Fitting a minibinder to adenylyl-sulfate kinase

The surface this binder covers on adenylyl-sulfate kinase, from Pseudomonadota, is mostly helical, with a short stretch of strand alongside. It presents phenylalanine, methionine and other nonpolar side chains, interspersed with charged ones.

The target: MKILVMGLPGSGKTYLSERLQPLLEAAWFNADKVRSMAGDWDFSEEARTRQSLRMKSIADFESSHGRIVICDFVCPTKETRDIFSADVLIWMDTIKEGRFEDTNALFENPKKVDFHVKEWNDHNHNDIAEEIKKNV

The starting binder, 67 residues long: GRENMERFKRLLLKFKADKDAATEEEREFLKMMFWELIGTPGGLAEISASRELQEAFRPLLFYFFFN

A model of the two together, with the target as the first chain:
């Protein structure tokens, strides 16, 4: 099962992912760690495509091994989300604008989401994990 | 290519058996191939088709993320 935690920078993607990971006994891959290890800090459209492909490759490998995998990254466009092809999409929609104007301008709100987090609270990760476990 | 993939498969099994047995050059080759395969559509297909190679690749994946 591939879980995408997406949203603008500063929306709480990492905060949710780190709390969700132990509840699901999931592998967790943060996109900034992937960029650091690849030595690829290019944020162009082509680089976003490369990053989504890297995240997809890792997630598909873990999912094919029978594990739940969480990947958290901005994933701002329909194209980048289609490349990743998540089984479960979590949209962190807790802020209207992030710190980066170019990211704000590129960001396309997802239309079909499995979980839409509009406000952060202490129990979102528990509620989401409980619902995900019903479908495992 | 094919030569690099066959070398990668051999080094995966060597690294799984003893991560300290790999030379610095072999570790750099593993790192280069790892990132090349992950960044290529279908690049992990041969690894994913073999249970032995899957089991060898997974420790390498976690080694790069958590070490």
């Amino acid at each position: 099962m591939k879980i995408l935690v997406m949203g603008l920078p500063g929306s709480g993607k990492t905060y949710l992912s780190e709390r969700l990971q132990p509840l699901l006994e999931a592998a967790w891959f943060n996109a900034d760690k992937v960029r650091s290890m690849a030595g690829d800090w290019d944020f162009s459209e082509e680089a976003r495509t490369r990053q989504s492909l890297r995240m997809k490759s890792i997630a598909d490998f873990e999912s094919s091994h029978g594990r739940i995998v969480i990947c958290d990254f901005v994933c701002p466009t329909k194209e980048t989300r289609d490349i990743f092809s998540a089984d479960v999409l979590i949209w962190m929609d807790t802020i209207k604008e992030g710190r980066f104007e170019d990211t704000n301008a590129l960001f396309e709100n997802p239309k079909k989401v499995d979980f839409h987090v509009k406000e952060w609270n202490d129990h979102n990760h528990n509620d989401i994990a409980e619902e995900i476990k019903k479908n495992v | 290519g094919r030569e690099n993939m066959e070398r990668f498969k051999r080094l995966l099994l060597k690294f799984k058996a003893d991560k300290d047995a790999a030379t610095e050059e072999e570790r750099e080759f593993l790192k280069m191939m790892f990132w090349e395969l992950i960044g290529t559509p279908g690049g992990l297909a041969e690894i994913s088709a073999s249970r032995e190679l899957q089991e060898a690749f997974r420790p390498l994946l976690f080694y790069f993320f958590f070490n």

All structures and shifts in binding here are computed, and none has been checked by experiment. Each trial alters the running best, initially the starting binder, and is compared with it.

With asparagine in place of Ile47 and proline in place of Arg58, the first variant is predicted to bind less strongly. Ile47 only grazes the target's Phe61, but Arg58 lies against that ring and forms a salt bridge with target Glu62. The variant cannot be placed reliably, though proline removes the charge and may distort the binder's fourth helix.

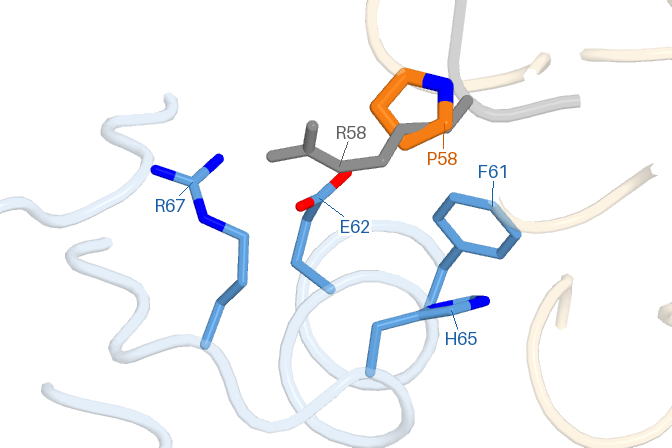
Proline in place of Arg58 near target Phe61 and Glu62, with the old side chain gray, the new one orange and target residues blue. These views use one predicted model apiece and draw its polar contacts as dashes; a bond that most other predictions lack is treated as absent in the text.

Once methionine replaces Phe57 and valine replaces Phe65, the modelled binding weakens. Phe57 meets target Phe61, while Phe65 spreads over a patch including target Phe29, Val34 and Met37. With no trustworthy model of the new contacts, neither replacement can be singled out.

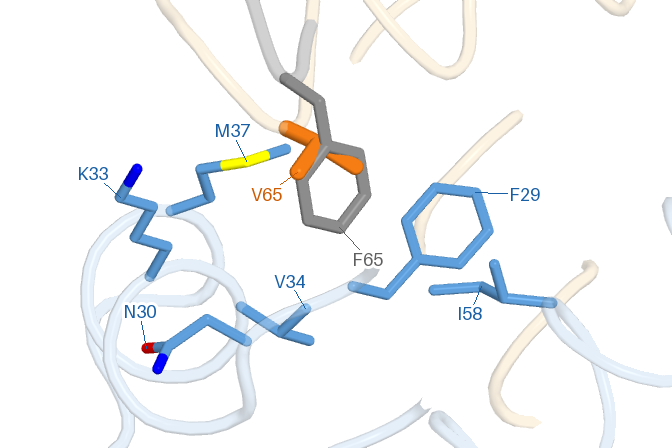
Valine in place of Phe65, near target Phe29, Val34 and Met37.

The complex with phenylalanine in place of Thr40 and tyrosine in place of Arg58 is expected to be looser. Thr40, in a binder loop, hardly reaches target Ser57. Where the new rings sit is uncertain, but tyrosine cannot reproduce arginine's salt bridge.

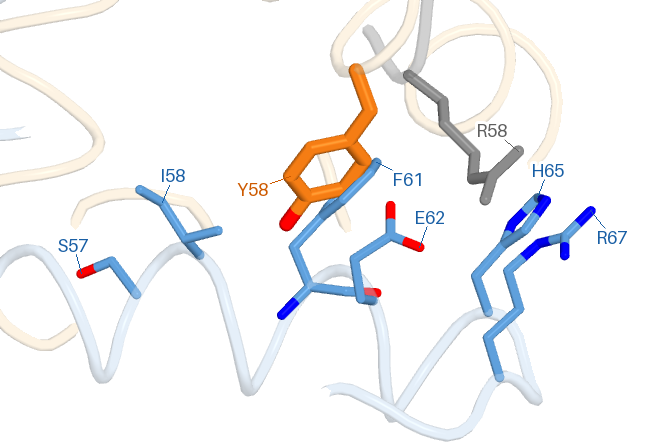
Tyrosine in place of Arg58, overlaid on the earlier pose near target Phe61 and Glu62.

Bearing tyrosine in place of both Lys31 and Leu44, the binder is predicted to hold less firmly. Lys31, on the second helix, brushes target Met37, and Leu44, on the third, rests on target Ser57 and Phe61. Crowding is possible, though no dependable pose shows it.

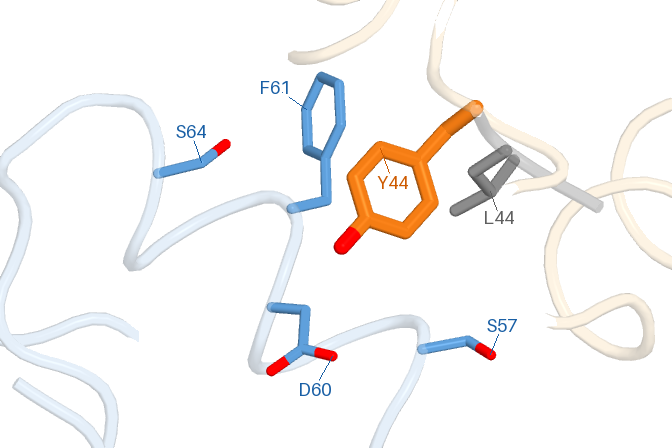
Tyrosine in place of Leu44, near target Ser57 and Phe61.

Once isoleucine replaces Phe57 and aspartate replaces Phe65, computed affinity falls. The new arrangement is unresolved, but two contacting rings are gone, and a charge would probably be costly to bury against target Phe29 and Val34.

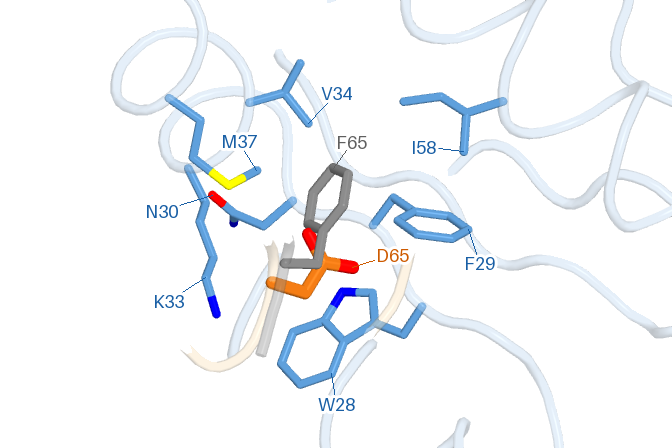
Aspartate in place of Phe65, near target Phe29, Lys33 and Val34.

With phenylalanine in place of Trp35 and alanine in place of Leu61, the predicted complex is looser. Trp35 covers target Val34, Met37, Ala38 and Arg54, and Leu61 sits against target Phe29, Ile58 and Glu62. Shrinking both may leave gaps, although the variant's placement is unclear.

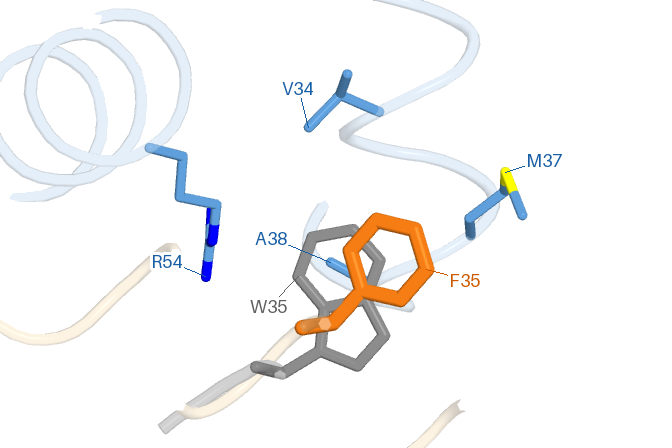
Phenylalanine in place of Trp35, near target Met37 and Ala38.

Bearing phenylalanine in place of Trp35 and glycine in place of Phe66, the binder is predicted to bind more strongly. The smaller ring at 35 keeps target Met37 and Ala38, and Phe66 was only skimming target Trp28. Glycine may free the binder's tail, where Asn67 gains hydrogen bonds to target Gln21 and the Trp28 backbone. Both replacements enter the running best.

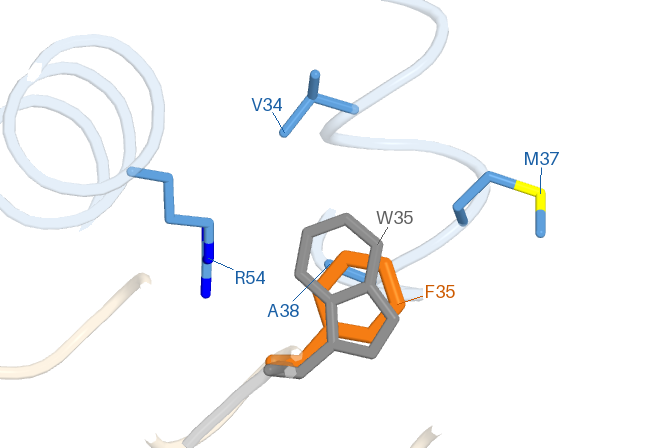
Phenylalanine in place of Trp35, beside target Val34, Met37, Ala38 and Arg54.

Once methionine replaces Thr40 and leucine replaces Phe64, modelled binding is about the same. Methionine scarcely reaches target Leu53, and leucine takes over the ring's contact with target Met37. Other contacts come and go, and neither replacement is kept.

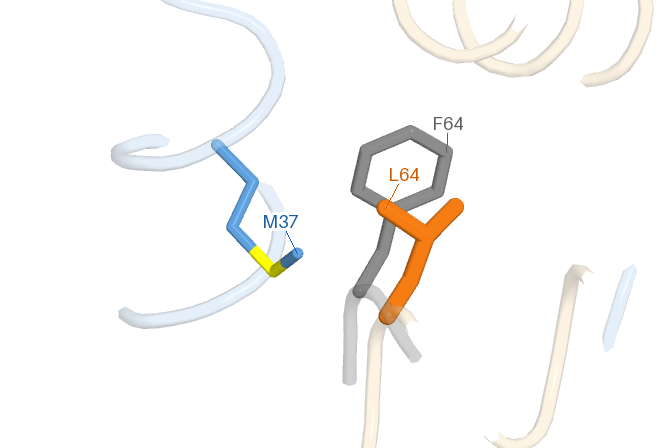
Leucine in place of Phe64, beside target Met37.

The complex with alanine in place of both Lys31 and Gly66 is expected to be looser. Lys31 leans on target Met37 in the running best, and alanine loses that contact. The tail's hydrogen bonds also vanish, perhaps because Ala66 restricts the backbone more than glycine.

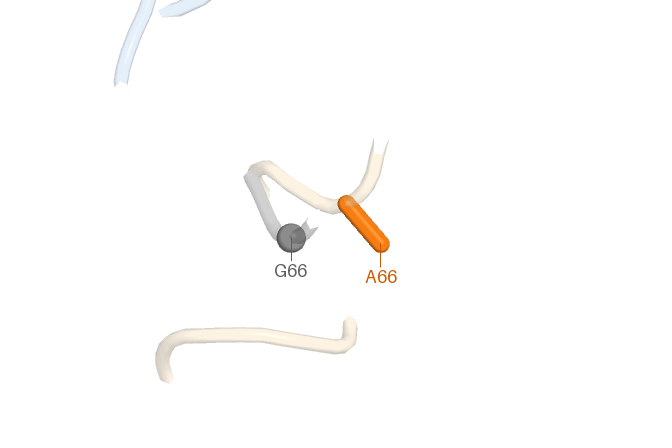
Alanine in place of Gly66, with no target residue near enough to draw.

With aspartate in place of Ile38 and methionine in place of Phe65, the binder is predicted to bind far less strongly. Ile38 nestles against target Arg54 and Ile58, while its backbone hydrogen bonds to target Ser57. No reliable pose emerges, but aspartate plausibly spoils that packing, and the change at 65 may contribute.

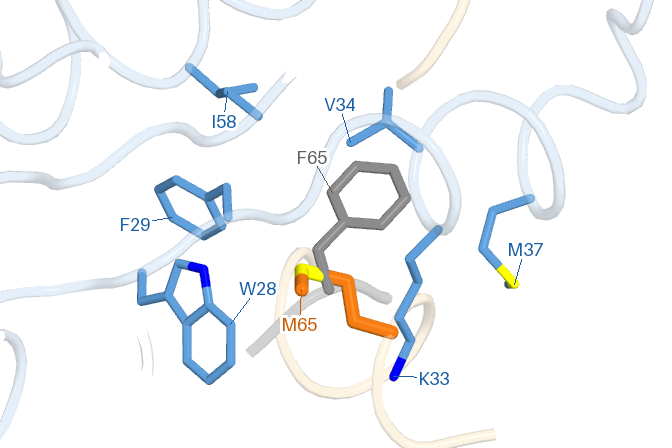
Methionine in place of Phe65, overlaid on the earlier pose near target Phe29, Val34 and Met37.

Once glutamate replaces Gly39 and glutamine replaces Phe57, computed binding weakens. Glutamate gains a salt bridge to target Arg54, while glutamine stays against target Phe61. An ion pair competing with water may not repay the loss of contact between two aromatic rings.

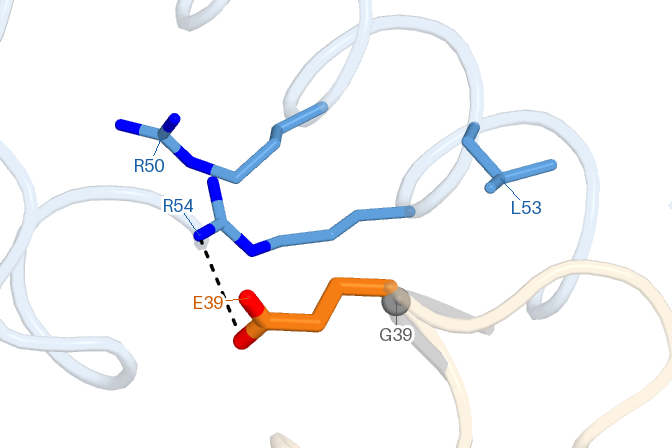
Glutamate in place of Gly39, near target Arg50, Leu53 and Arg54.

With isoleucine in place of Gly39 and leucine in place of Thr40, the complex is predicted to be about as tight as before. Isoleucine reaches target Arg50, and leucine just brushes target Ser57. Extra nonpolar bulk seems to buy little here, and the running best stands.

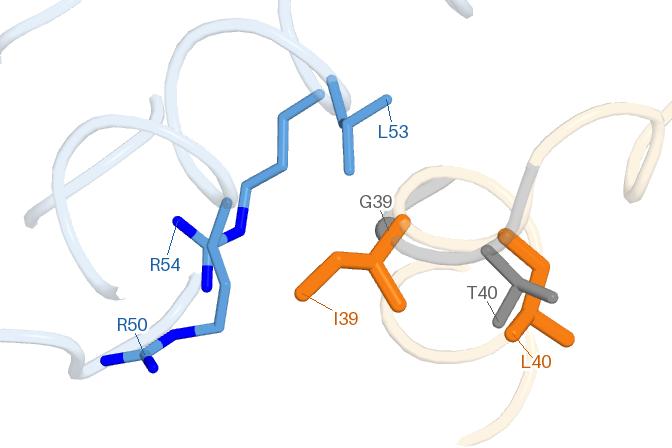
Isoleucine and leucine in place of Gly39 and Thr40, near target Arg50, Leu53 and Arg54.

Bearing threonine in place of Ile38 and phenylalanine in place of Leu61, the binder has far lower predicted affinity. Threonine keeps the backbone hydrogen bond but loses target Arg54. The new ring retains leucine's partners, yet the binder's neighbouring Phe62 leaves target Ala27, Phe29 and Glu62. Either polarity at 38 or bulk at 61 could be responsible.

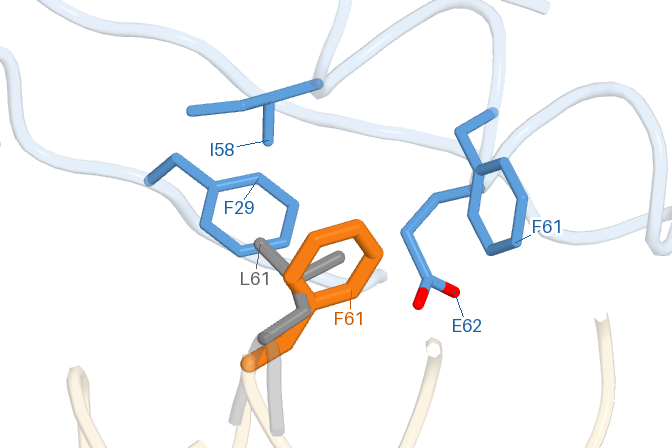
Phenylalanine in place of Leu61, among target Phe29, Ile58, Phe61 and Glu62.

Once isoleucine replaces Phe57 and tyrosine replaces Phe64, modelled binding becomes much weaker. They still meet target Phe61 and Met37 respectively, but packing elsewhere on target Ser57 and Glu62 is lost. The contacts do not readily explain so large a drop.

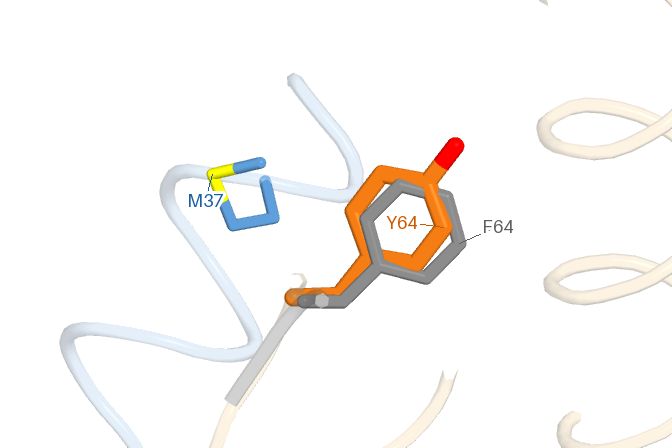
Tyrosine in place of Phe64, beside target Met37.

The complex with valine in place of Lys31 and leucine in place of Phe35 is expected to be tighter. Valine keeps the contact with target Met37, leucine stays on target Ala38, and binder Asn67 adds a backbone-to-backbone hydrogen bond with target Trp28. Compact, uncharged side chains may suit this nonpolar patch. Both are carried forward.

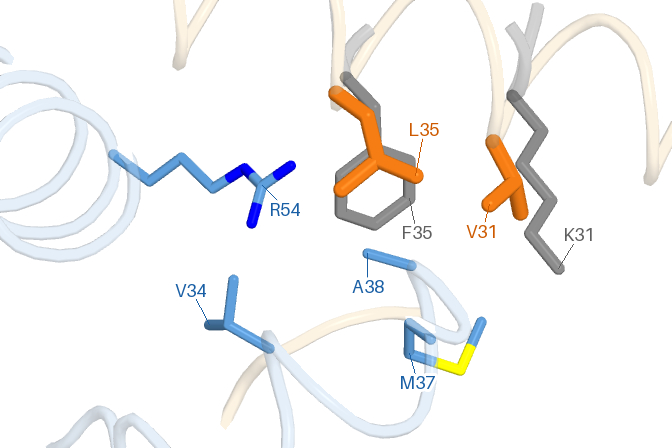
Valine and leucine in place of Lys31 and Phe35, near target Met37 and Ala38.

With tryptophan in place of Val31 and phenylalanine in place of Arg58, the binder is predicted to bind far less strongly. Its position is uncertain, but tryptophan could crowd target Met37, and phenylalanine has no charge to pair with target Glu62.

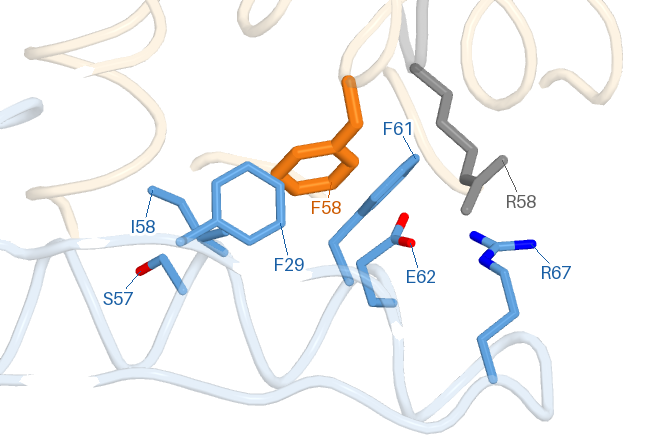
Phenylalanine in place of Arg58, overlaid on the earlier pose near target Phe61, Glu62 and Arg67.

Once histidine replaces Gln54 and methionine replaces Leu61, computed affinity drops sharply. Histidine preserves a hydrogen bond to target His65 and adds one to target Arg67, while methionine keeps leucine's partners. These contacts leave the result unexplained.

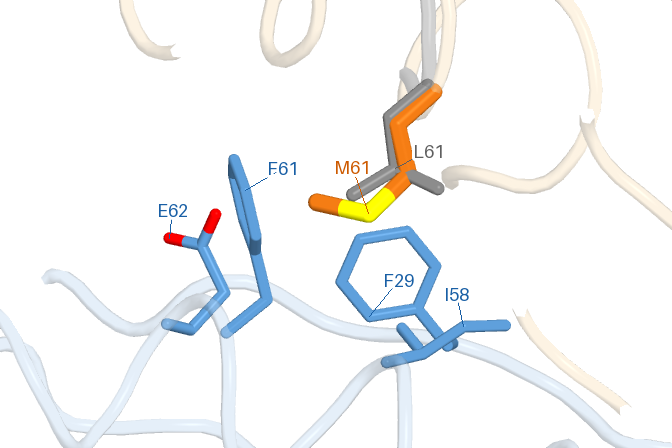
Methionine in place of Leu61, among target Phe29, Ile58, Phe61 and Glu62.

With serine in place of Gln54 and valine in place of Phe65, the predicted complex is tighter. Serine gives up target His65 but still touches target Phe61, and valine retains target Phe29, Val34 and Met37. Binder Phe34 and Leu35 now reach that methionine too, suggesting that smaller side chains let the helices resettle. Valine at 65 fared worse alongside Met57 in the starting binder, so context appears to matter. Both replacements are kept.

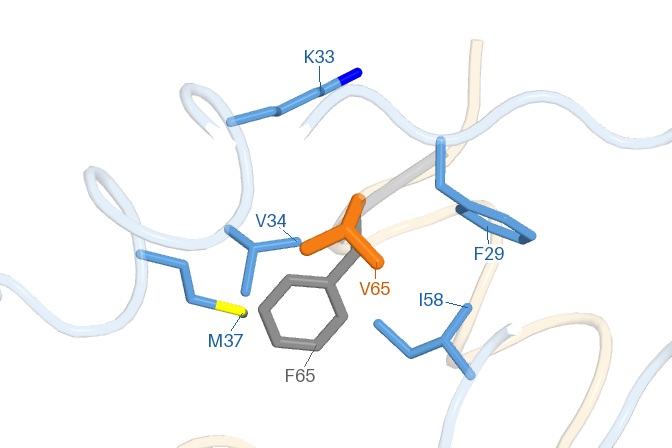
Valine in place of Phe65, beside target Phe29, Val34 and Met37.

Bearing tryptophan in place of Phe57 and histidine in place of Phe64, the binder is expected to bind less strongly. The new rings still meet target Phe61 and Met37, but binder Leu61 loses contact with target Phe61. Tryptophan's bulk or histidine's polarity may be the cause.

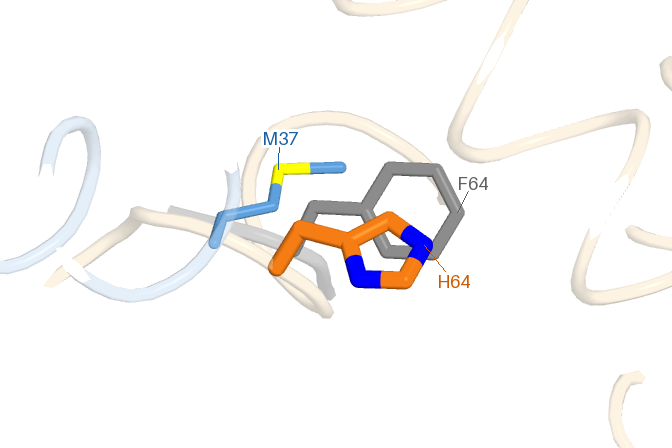
Histidine in place of Phe64, beside target Met37.

The overall best carries Val31, Leu35, Ser54, Val65 and Gly66. It is predicted to bind far better than the start, with a confidently modelled interface.

Its sequence: GRENMERFKRLLLKFKADKDAATEEEREFLVMMFLELIGTPGGLAEISASRELSEAFRPLLFYFVGN

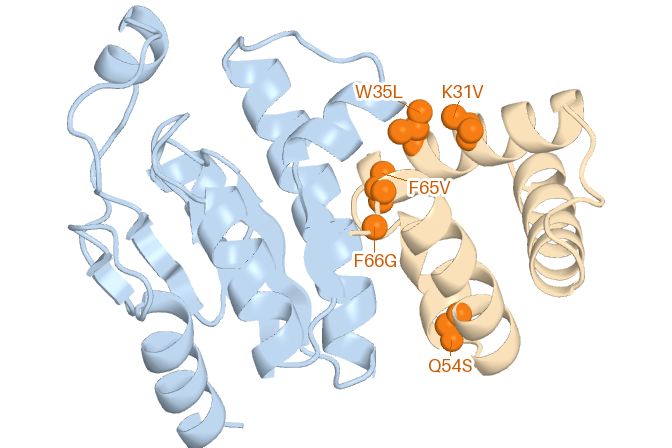
The final complex, with the target pale blue, the binder pale orange and side chains that differ from the start as orange spheres.

The predictions favor nonpolar side chains of moderate size over much of this surface. Binder Val31, Leu35 and Val65 join Phe34 and Phe64 around target Met37, while binder Ile38 and Leu61 cover target Ile58, and binder Leu61 and Phe62 cover target Phe29. Against target Phe61 they favor phenylalanine at binder position 57 and arginine at 58, which also pairs with target Glu62. Glycine at 66 accompanies a tail that hydrogen bonds to the target's Trp28 backbone.

They disfavor polar residues at binder position 38 and every tested replacement of Phe57, Arg58 or Leu61, and they show no gain from added bulk at 39 and 40. Because the replacements came in pairs, each of these preferences is an inference.